The target is the multifunctional methyltransferase subunit TRM112-like protein from Neognathae.

Target sequence: MKLLTHNLLCSNVRGLRPGGGFPLRIQASDVCVRPVPFNAAFVARLVPRLRWAALLEAAESLGHPSELPPEPAPDYEGDETFLRRVHHVLLEVEVLEGFLQCPDSGRQFPISRGIPNMLLSEEEA

Starting minibinder: QSEFLREAKQFLKFAKNFLKSKSSKKQLQNILEIIILFLEEIAENAPPSEIKEFEKLKNLAKEIQKKLQ

Here is the predicted structure of the unmutated complex.
């Protein structure tokens, strides 16, 4: 699971429940770093759409503390060092095995082979 | 196939579940924009054998986005 995926899941949980279940806690048992080709324009377009605080919290919880500021600077698009740090945290840190946990309900969603299963509905066996 | 195609399919399942949710229109638009950007980035580096499936997924995401307009 890339932290971009986690960030999208966190946005969904906040959107579905007023005041509840957010951010999803990562209980990682296997984390890796895998190189991904850098695209500055792509990363720059992602930044304003992210739940920034959730990204920083997730990265810290995995033992990959980002050197990212508390908020993106107004002129972040011209800062390649910043964009490369965002790229690394979002796309190169992967949780291969572990669980996502709703902090309110305690419901756990397994991560297996880098794929979280929280998208399975309760209607799926 | 590649983990990228698998991840892209998972994002679209996630977006479809948002359509059934109480999520705000603005939040769902933001998530779909991220998904489309991700699919476009992946397609630039995709194996030729997977390009057709990425285009199908991108078109589906854009159709969902249009319904939110």
């Amino acid at each position: 699971m890339k932290l971009l995926t986690h960030n999208l899941l966190c946005s969904n949980v906040r959107g579905l429940r007023p005041g509840g279940g957010f951010p999803l806690r990562i209980q990682a048992s296997d984390v890796c770093v895998r190189p991904v080709p850098f695209n500055a324009a792509f990363v720059a377009r992602l930044v304003p759409r992210l739940r920034w605080a959730a990204l920083l919290e997730a990265a810290e919880s995995l033992g990959h503390p980002s050197e990212l500021p508390p908020e993106p600077a107004p002129d972040y698009e011209g800062d390649e060092t910043f964009l490369r740090r965002v790229h690394h945290v979002l796309l190169e840190v992967e949780v291969l095995e572990g669980f996502l946990q709703c902090p309110d309900s305690g419901r756990q969603f397994p991560i297996s082979r880098g794929i979280p299963n929280m998208l399975l509905s309760e209607e799926e066996a | 196939q590649s983990e990228f195609l698998r991840e892209a399919k998972q994002f679209l399942k996630f977006a479809k579940n948002f359509l059934k949710s109480k999520s705000s229109k603005k939040q769902l638009q933001n998530i779909l924009e991220i998904i489309i950007l991700f699919l476009e980035e992946i397609a630039e580096n995709a194996p030729p054998s997977e390009i057709k499936e990425f285009e199908k997924l991108k078109n589906l995401a854009k159709e969902i986005q249009k319904k939110l307009q």

All structures and binding changes here are computed predictions, not experimental observations.

The first candidate carries Glu7Lys and Phe18Gln, both in the binder's first helix. Computed binding goes down. Glu7 forms a salt bridge with target Lys2 and a hydrogen bond with target Thr5, while Phe18 rests against target Asn12. The variant cannot be placed reliably, but a lysine facing Lys2 would plausibly turn attraction into repulsion.

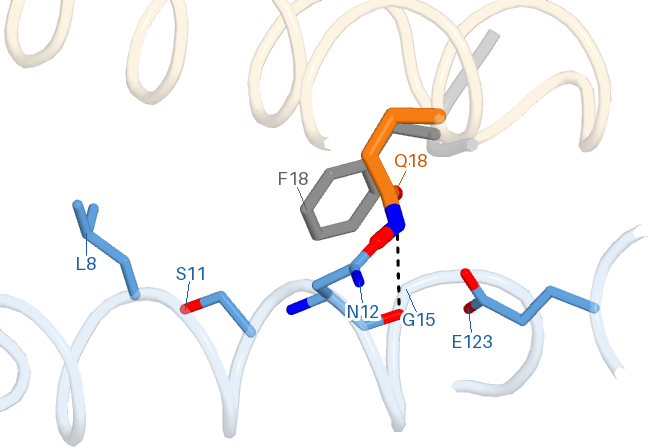
Phe18Gln near target Leu8 and Asn12, with the old side chain gray, the new one orange and target residues blue. Each close-up shows one of several predicted models, with close polar atoms joined by dashes; some don't hold up in repeat predictions, and the text doesn't count them.

Next come Phe38His and Glu44Asp in the second helix. The pair is predicted to be tolerated. Histidine, another flat ring, keeps the phenylalanine's contacts with target Leu4 and Phe42, and neither acid at position 44 engages the target consistently. The starting design remains the parent sequence.

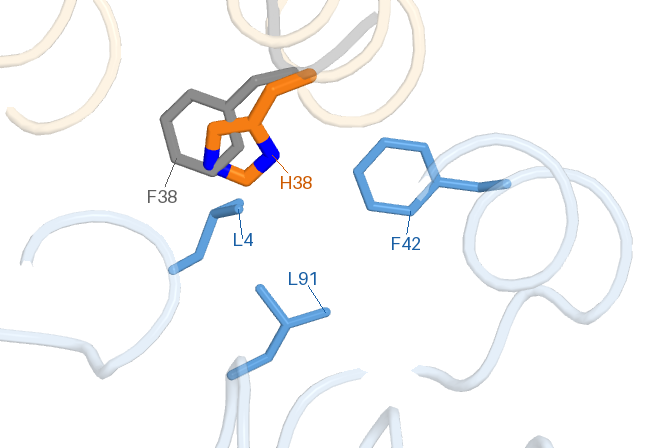
Phe38His beside target Leu4, Phe42 and Leu91.

With Gln10Ile and Leu37Ile, predicted affinity holds level. Ile10 meets target Ile115 more fully than glutamine does, and Ile37 adds target Phe42 and Arg49 to the leucine's contact with Arg45. These extra contacts bring no net benefit, and neither replacement is kept.

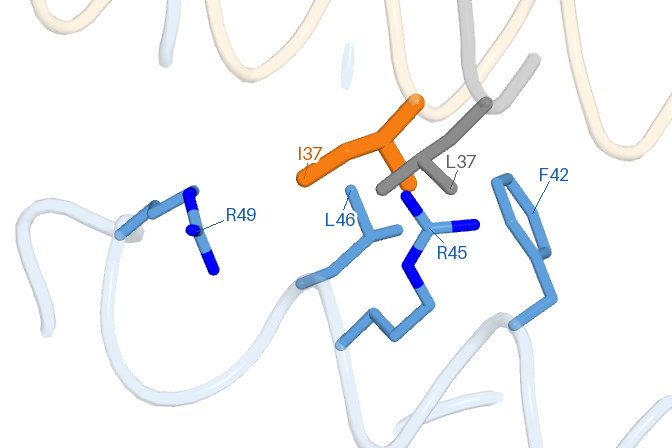
Leu37Ile among target Phe42, Arg45, Leu46 and Arg49.

Phe14Leu with Phe38Pro is expected to reduce affinity. The parent's rings cover target Leu9 from position 14 and target Leu4 and Phe42 from position 38. No dependable arrangement emerges for the variant. Proline, lacking a backbone hydrogen-bond donor, may distort the second helix.

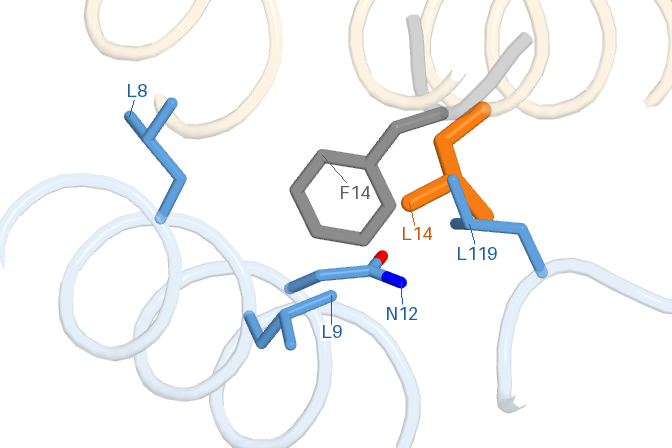
Phe14Leu, overlaid on the earlier pose, near target Leu8, Leu9 and Leu119.

Phe14His and Ile34Val together leave computed binding about the same. His14 retains target Leu9 and also reaches Met118, while the smaller Val34 still touches target Leu8 and Arg49. Both seem to preserve the fit, and the parent sequence stands.

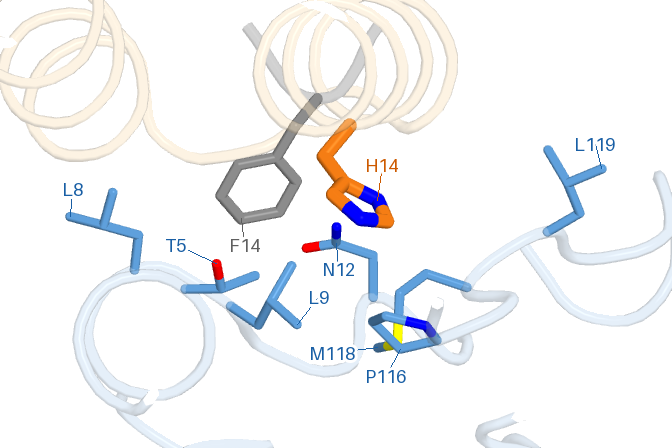
Phe14His near target Leu9, Pro116 and Met118.

The next candidate combines Phe18Tyr and Ser21Gln. Predicted affinity rises sharply. Position 18 moves from target Asn12 to Leu9, and its new hydroxyl can account for a hydrogen bond to the target's Cys10 backbone. Gln21 bonds to target Asn12, where the shorter serine has no lasting contact. Binder Ser23 and Gln27 also gain hydrogen bonds, to target Asn12 and the Leu8 backbone respectively. This polar network probably suits the exposed groups of the target's loop, and both replacements enter the parent sequence.

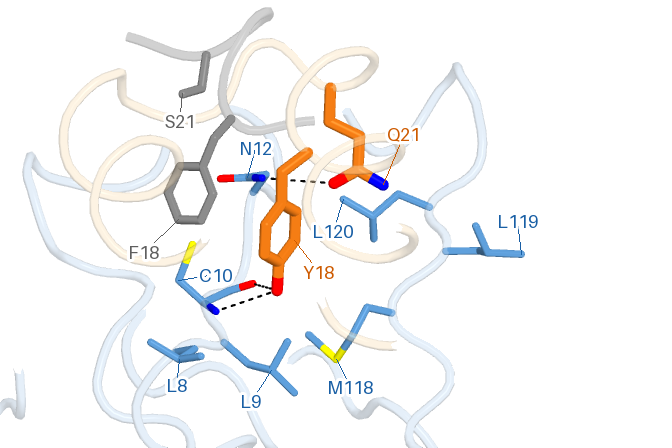
Phe18Tyr and Ser21Gln beside target Leu9, Cys10 and Asn12.

Phe11Glu with Tyr18Phe is predicted to be severely damaging. Phe11 lies against target Leu4, Thr5 and Leu8. Glutamate gains a hydrogen bond to Thr5 but loses Leu4 and brings a charge to a largely nonpolar patch. Phe18 keeps target Leu9 but gives up the bond to Cys10. Either change could contribute, and both are dropped.

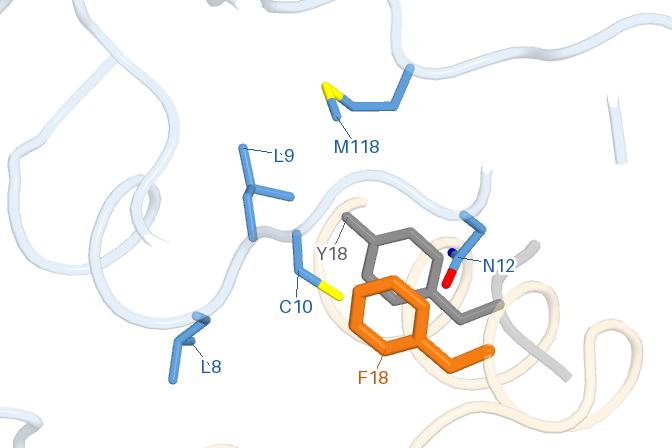
Tyr18Phe near target Leu9, Cys10 and Asn12.

For Phe14Tyr with Asn17Leu, computed binding goes up. Tyr14 keeps the ring's contacts with target Leu9, Pro116 and Met118, loses Thr5, and adds a hydrogen bond to the Pro116 backbone. Asn17 only grazes target Leu119, whereas leucine settles against Met118 and Leu119, a natural match for these greasy side chains. Binder Gln21 now also reaches target Leu120 and bonds to the Met118 backbone. The pair is carried forward.

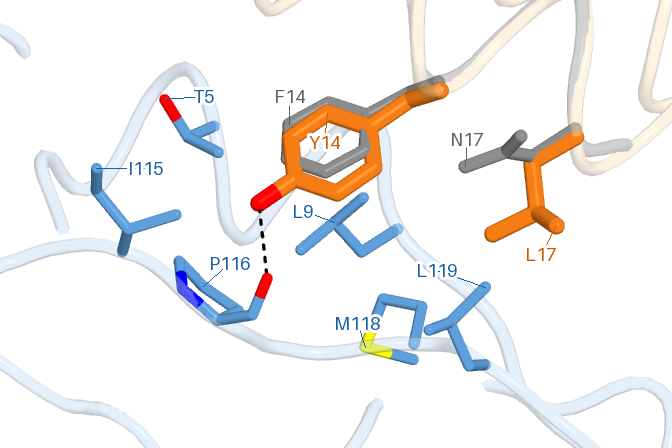
Phe14Tyr and Asn17Leu beside target Pro116, Met118 and Leu119.

Gln10Phe and Ile34His are introduced together, and predicted affinity falls steeply. Phe10 makes fuller contact with target Ile115, and His34 keeps the isoleucine's partners, target Leu8 and Arg49. A distant salt bridge between binder Glu3 and target Arg34 disappears. These contacts hardly explain so large a drop, though a polar ring may sit poorly against Leu8.

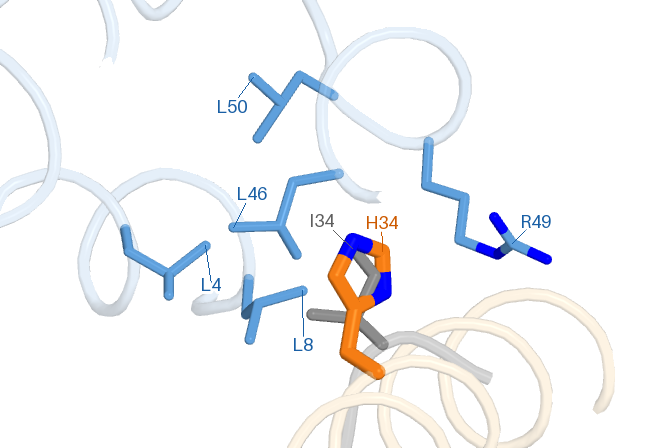
Ile34His among target Leu4, Leu8, Leu46 and Arg49.

Tyr18Val with Phe38Glu is expected to leave affinity roughly unchanged. Valine loses the tyrosine's hold on target Leu9 and Cys10, and position 38 trades target Phe42 for Leu4. The binder also shifts, letting its Gln21 touch target Cys10 and bond to the Leu8 backbone, which may compensate. The parent sequence is retained.

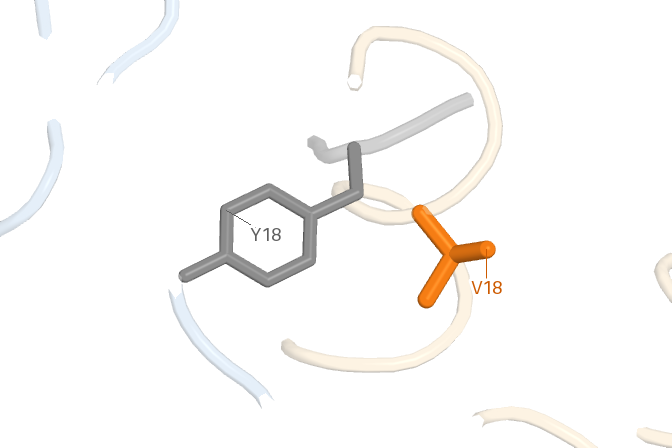
Tyr18Val, with the old binder overlaid on the new pose and no target residue close enough to draw.

The single replacement Glu3Phe, near the start of the first helix, is expected to enhance affinity. Glutamate pairs with target Arg34 but also lies near the like-charged Glu94. Phenylalanine instead nestles against target Lys2, Val36 and Leu91, and neighbouring binder Phe4 now reaches target Phe42. Covering nonpolar surface apparently outweighs losing the salt bridges of binder Glu3 and Glu7. Phe3 joins the parent sequence.

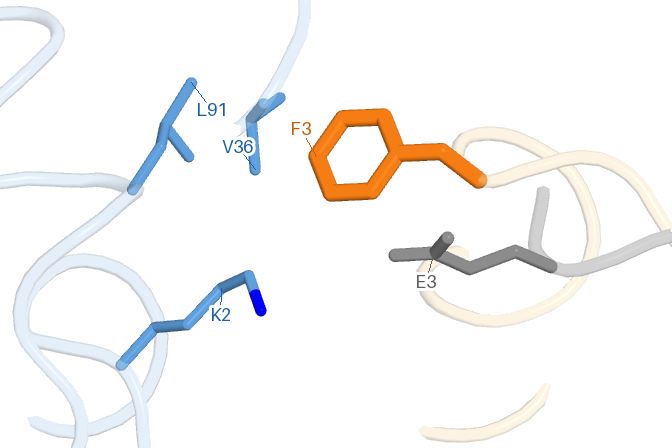
Glu3Phe beside target Lys2, Val36 and Leu91, with the old binder overlaid on the new pose.

Asn30Arg with Glu41Lys produces no clear change in computed binding. Asn30 only brushes the target, while arginine bonds to target Asn7 and the Arg49 backbone, at the price of approaching the positive Arg51. Lys41 keeps target Phe42 but forfeits the glutamate's salt bridge with Arg45, which therefore seems dispensable here. Neither is adopted.

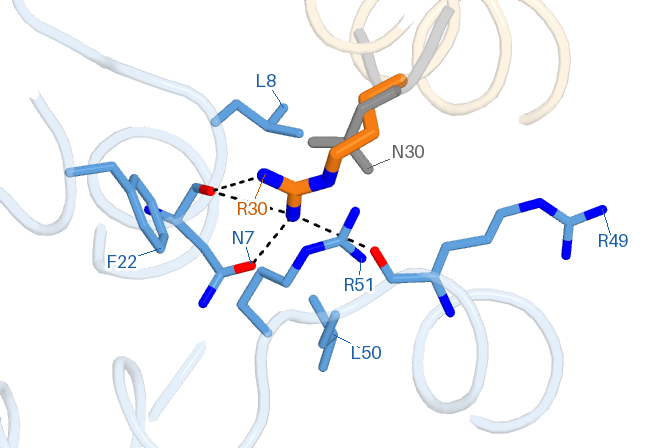
Asn30Arg near target Asn7, Arg49 and Arg51.

With Tyr14Ser and Gln21Leu, computed binding goes down a long way. In the parent sequence, these residues bond to target Asn12 and the backbones of Pro116 and Met118. The variant has no trustworthy pose to inspect, but serine lacks the ring that covers target Leu9, and leucine's side chain cannot form hydrogen bonds.

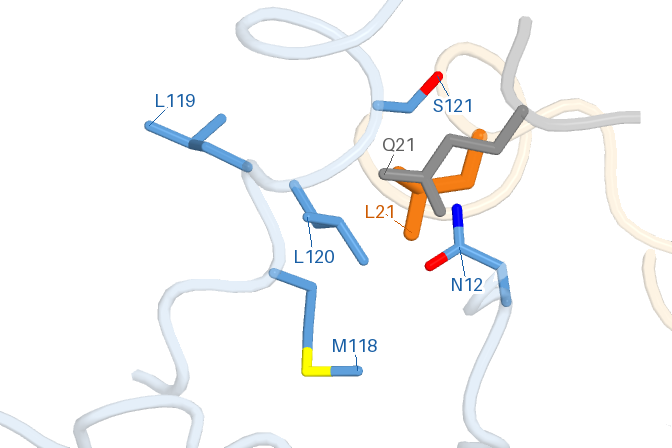
Gln21Leu near target Asn12, Met118 and Leu120.

Another candidate pairs Asn30Arg with Leu37Ile and is predicted to be neutral. Arg30 again bonds to target Asn7 and Arg49. Ile37 keeps target Arg45 and Leu46 while exchanging Arg49 for Phe42, so either nonpolar isomer seems to fit. The parent sequence stays.

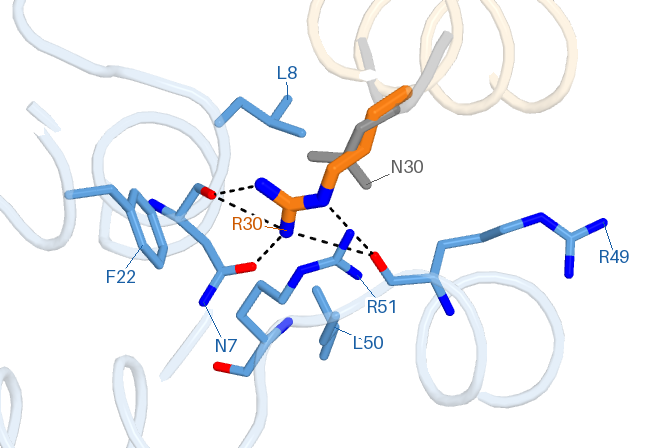
Asn30Arg with target Asn7, Leu8, Arg49 and Arg51.

With Asn30Arg alone, predicted affinity barely moves. The hydrogen bonds to target Asn7 and Arg49 return, but binder Gln27 loses its bond to target Arg51, as in the preceding arginine variants. That loss and the nearby like charge may cancel the gain, and asparagine is kept.

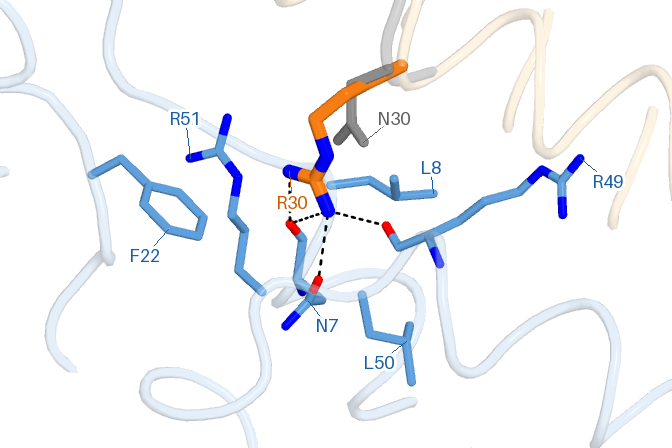
Asn30Arg beside target Asn7, Arg49 and Arg51.

Combining Phe4Pro with Asn30Arg is predicted to be highly damaging. Arg30 makes its familiar contacts, but position 4 lets go of target Phe42, and binder Phe3 loses target Leu91. Since the arginine is neutral alone, proline is the likely cause, removing a ring and perhaps disturbing the start of the helix.

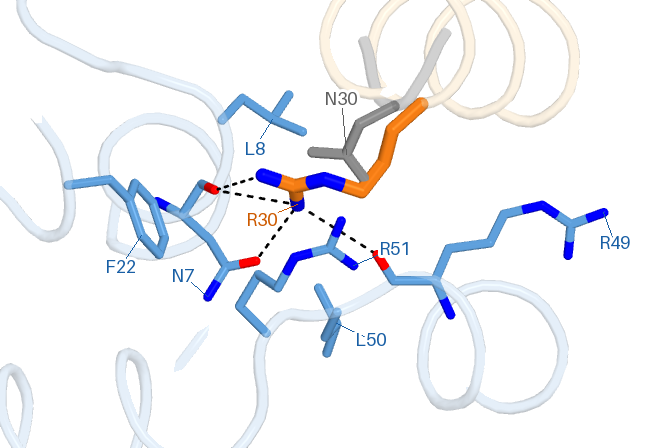
Asn30Arg near target Asn7, Leu8 and Arg51.

For Phe38Leu with Glu41Leu, predicted affinity falls. Both leucines touch target Phe42, but position 38 loses target Leu4 and position 41 loses its salt bridge with target Arg45. Earlier candidates tolerate polar replacements at each site, so those losses alone do not settle the cause.

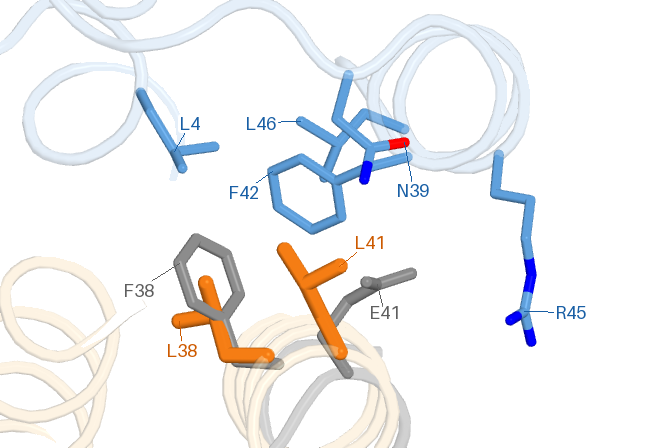
Glu41Leu and Phe38Leu near target Leu4, Phe42 and Arg45.

The best design carries Glu3Phe, Phe14Tyr, Asn17Leu, Phe18Tyr and Ser21Gln. Its interface is confidently modelled, and its predicted binding is far better than the starting design's.

Final sequence: QSFFLREAKQFLKYAKLYLKQKSSKKQLQNILEIIILFLEEIAENAPPSEIKEFEKLKNLAKEIQKKLQ

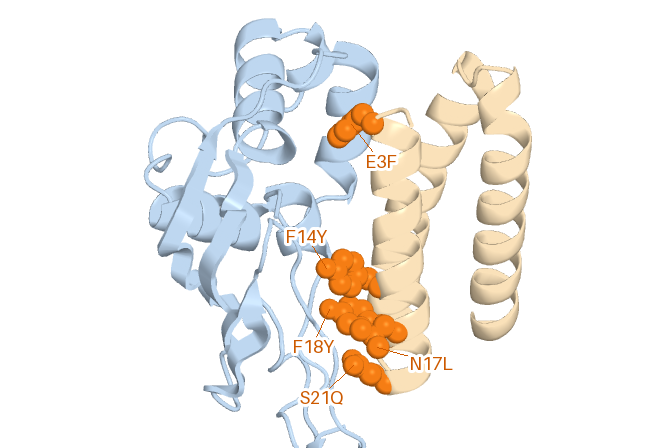
The final complex, with the target pale blue, the binder pale orange and side chains that differ from the start as orange spheres.

Against this target, the predictions favor nonpolar coverage combined with hydrogen bonds to its loops. In the binder's first helix, Phe3 covers target Val36 and Leu91, Phe4 meets Phe42, and Phe11 covers Leu4 and Leu8. Further along, the favored pairs are Tyr14 with Leu17, against the target's Pro116 to Leu119 stretch, and Tyr18 with Gln21, at target Cys10 and Asn12, although a shifted pose can manage without Tyr18. In the second helix, aliphatic side chains at 34 and 37 suit target Leu8, Leu46 and the stems of Arg45 and Arg49. Position 38 is more permissive, and arginine at 30 offers no predicted gain.

The predictions argue against proline in either helix. Though tested only in pairs, it also seems prudent to avoid a positive charge at binder position 7, an acid at 11, histidine at 34, leucines at both 38 and 41, and stripping the ring from 14 along with the amide from 21.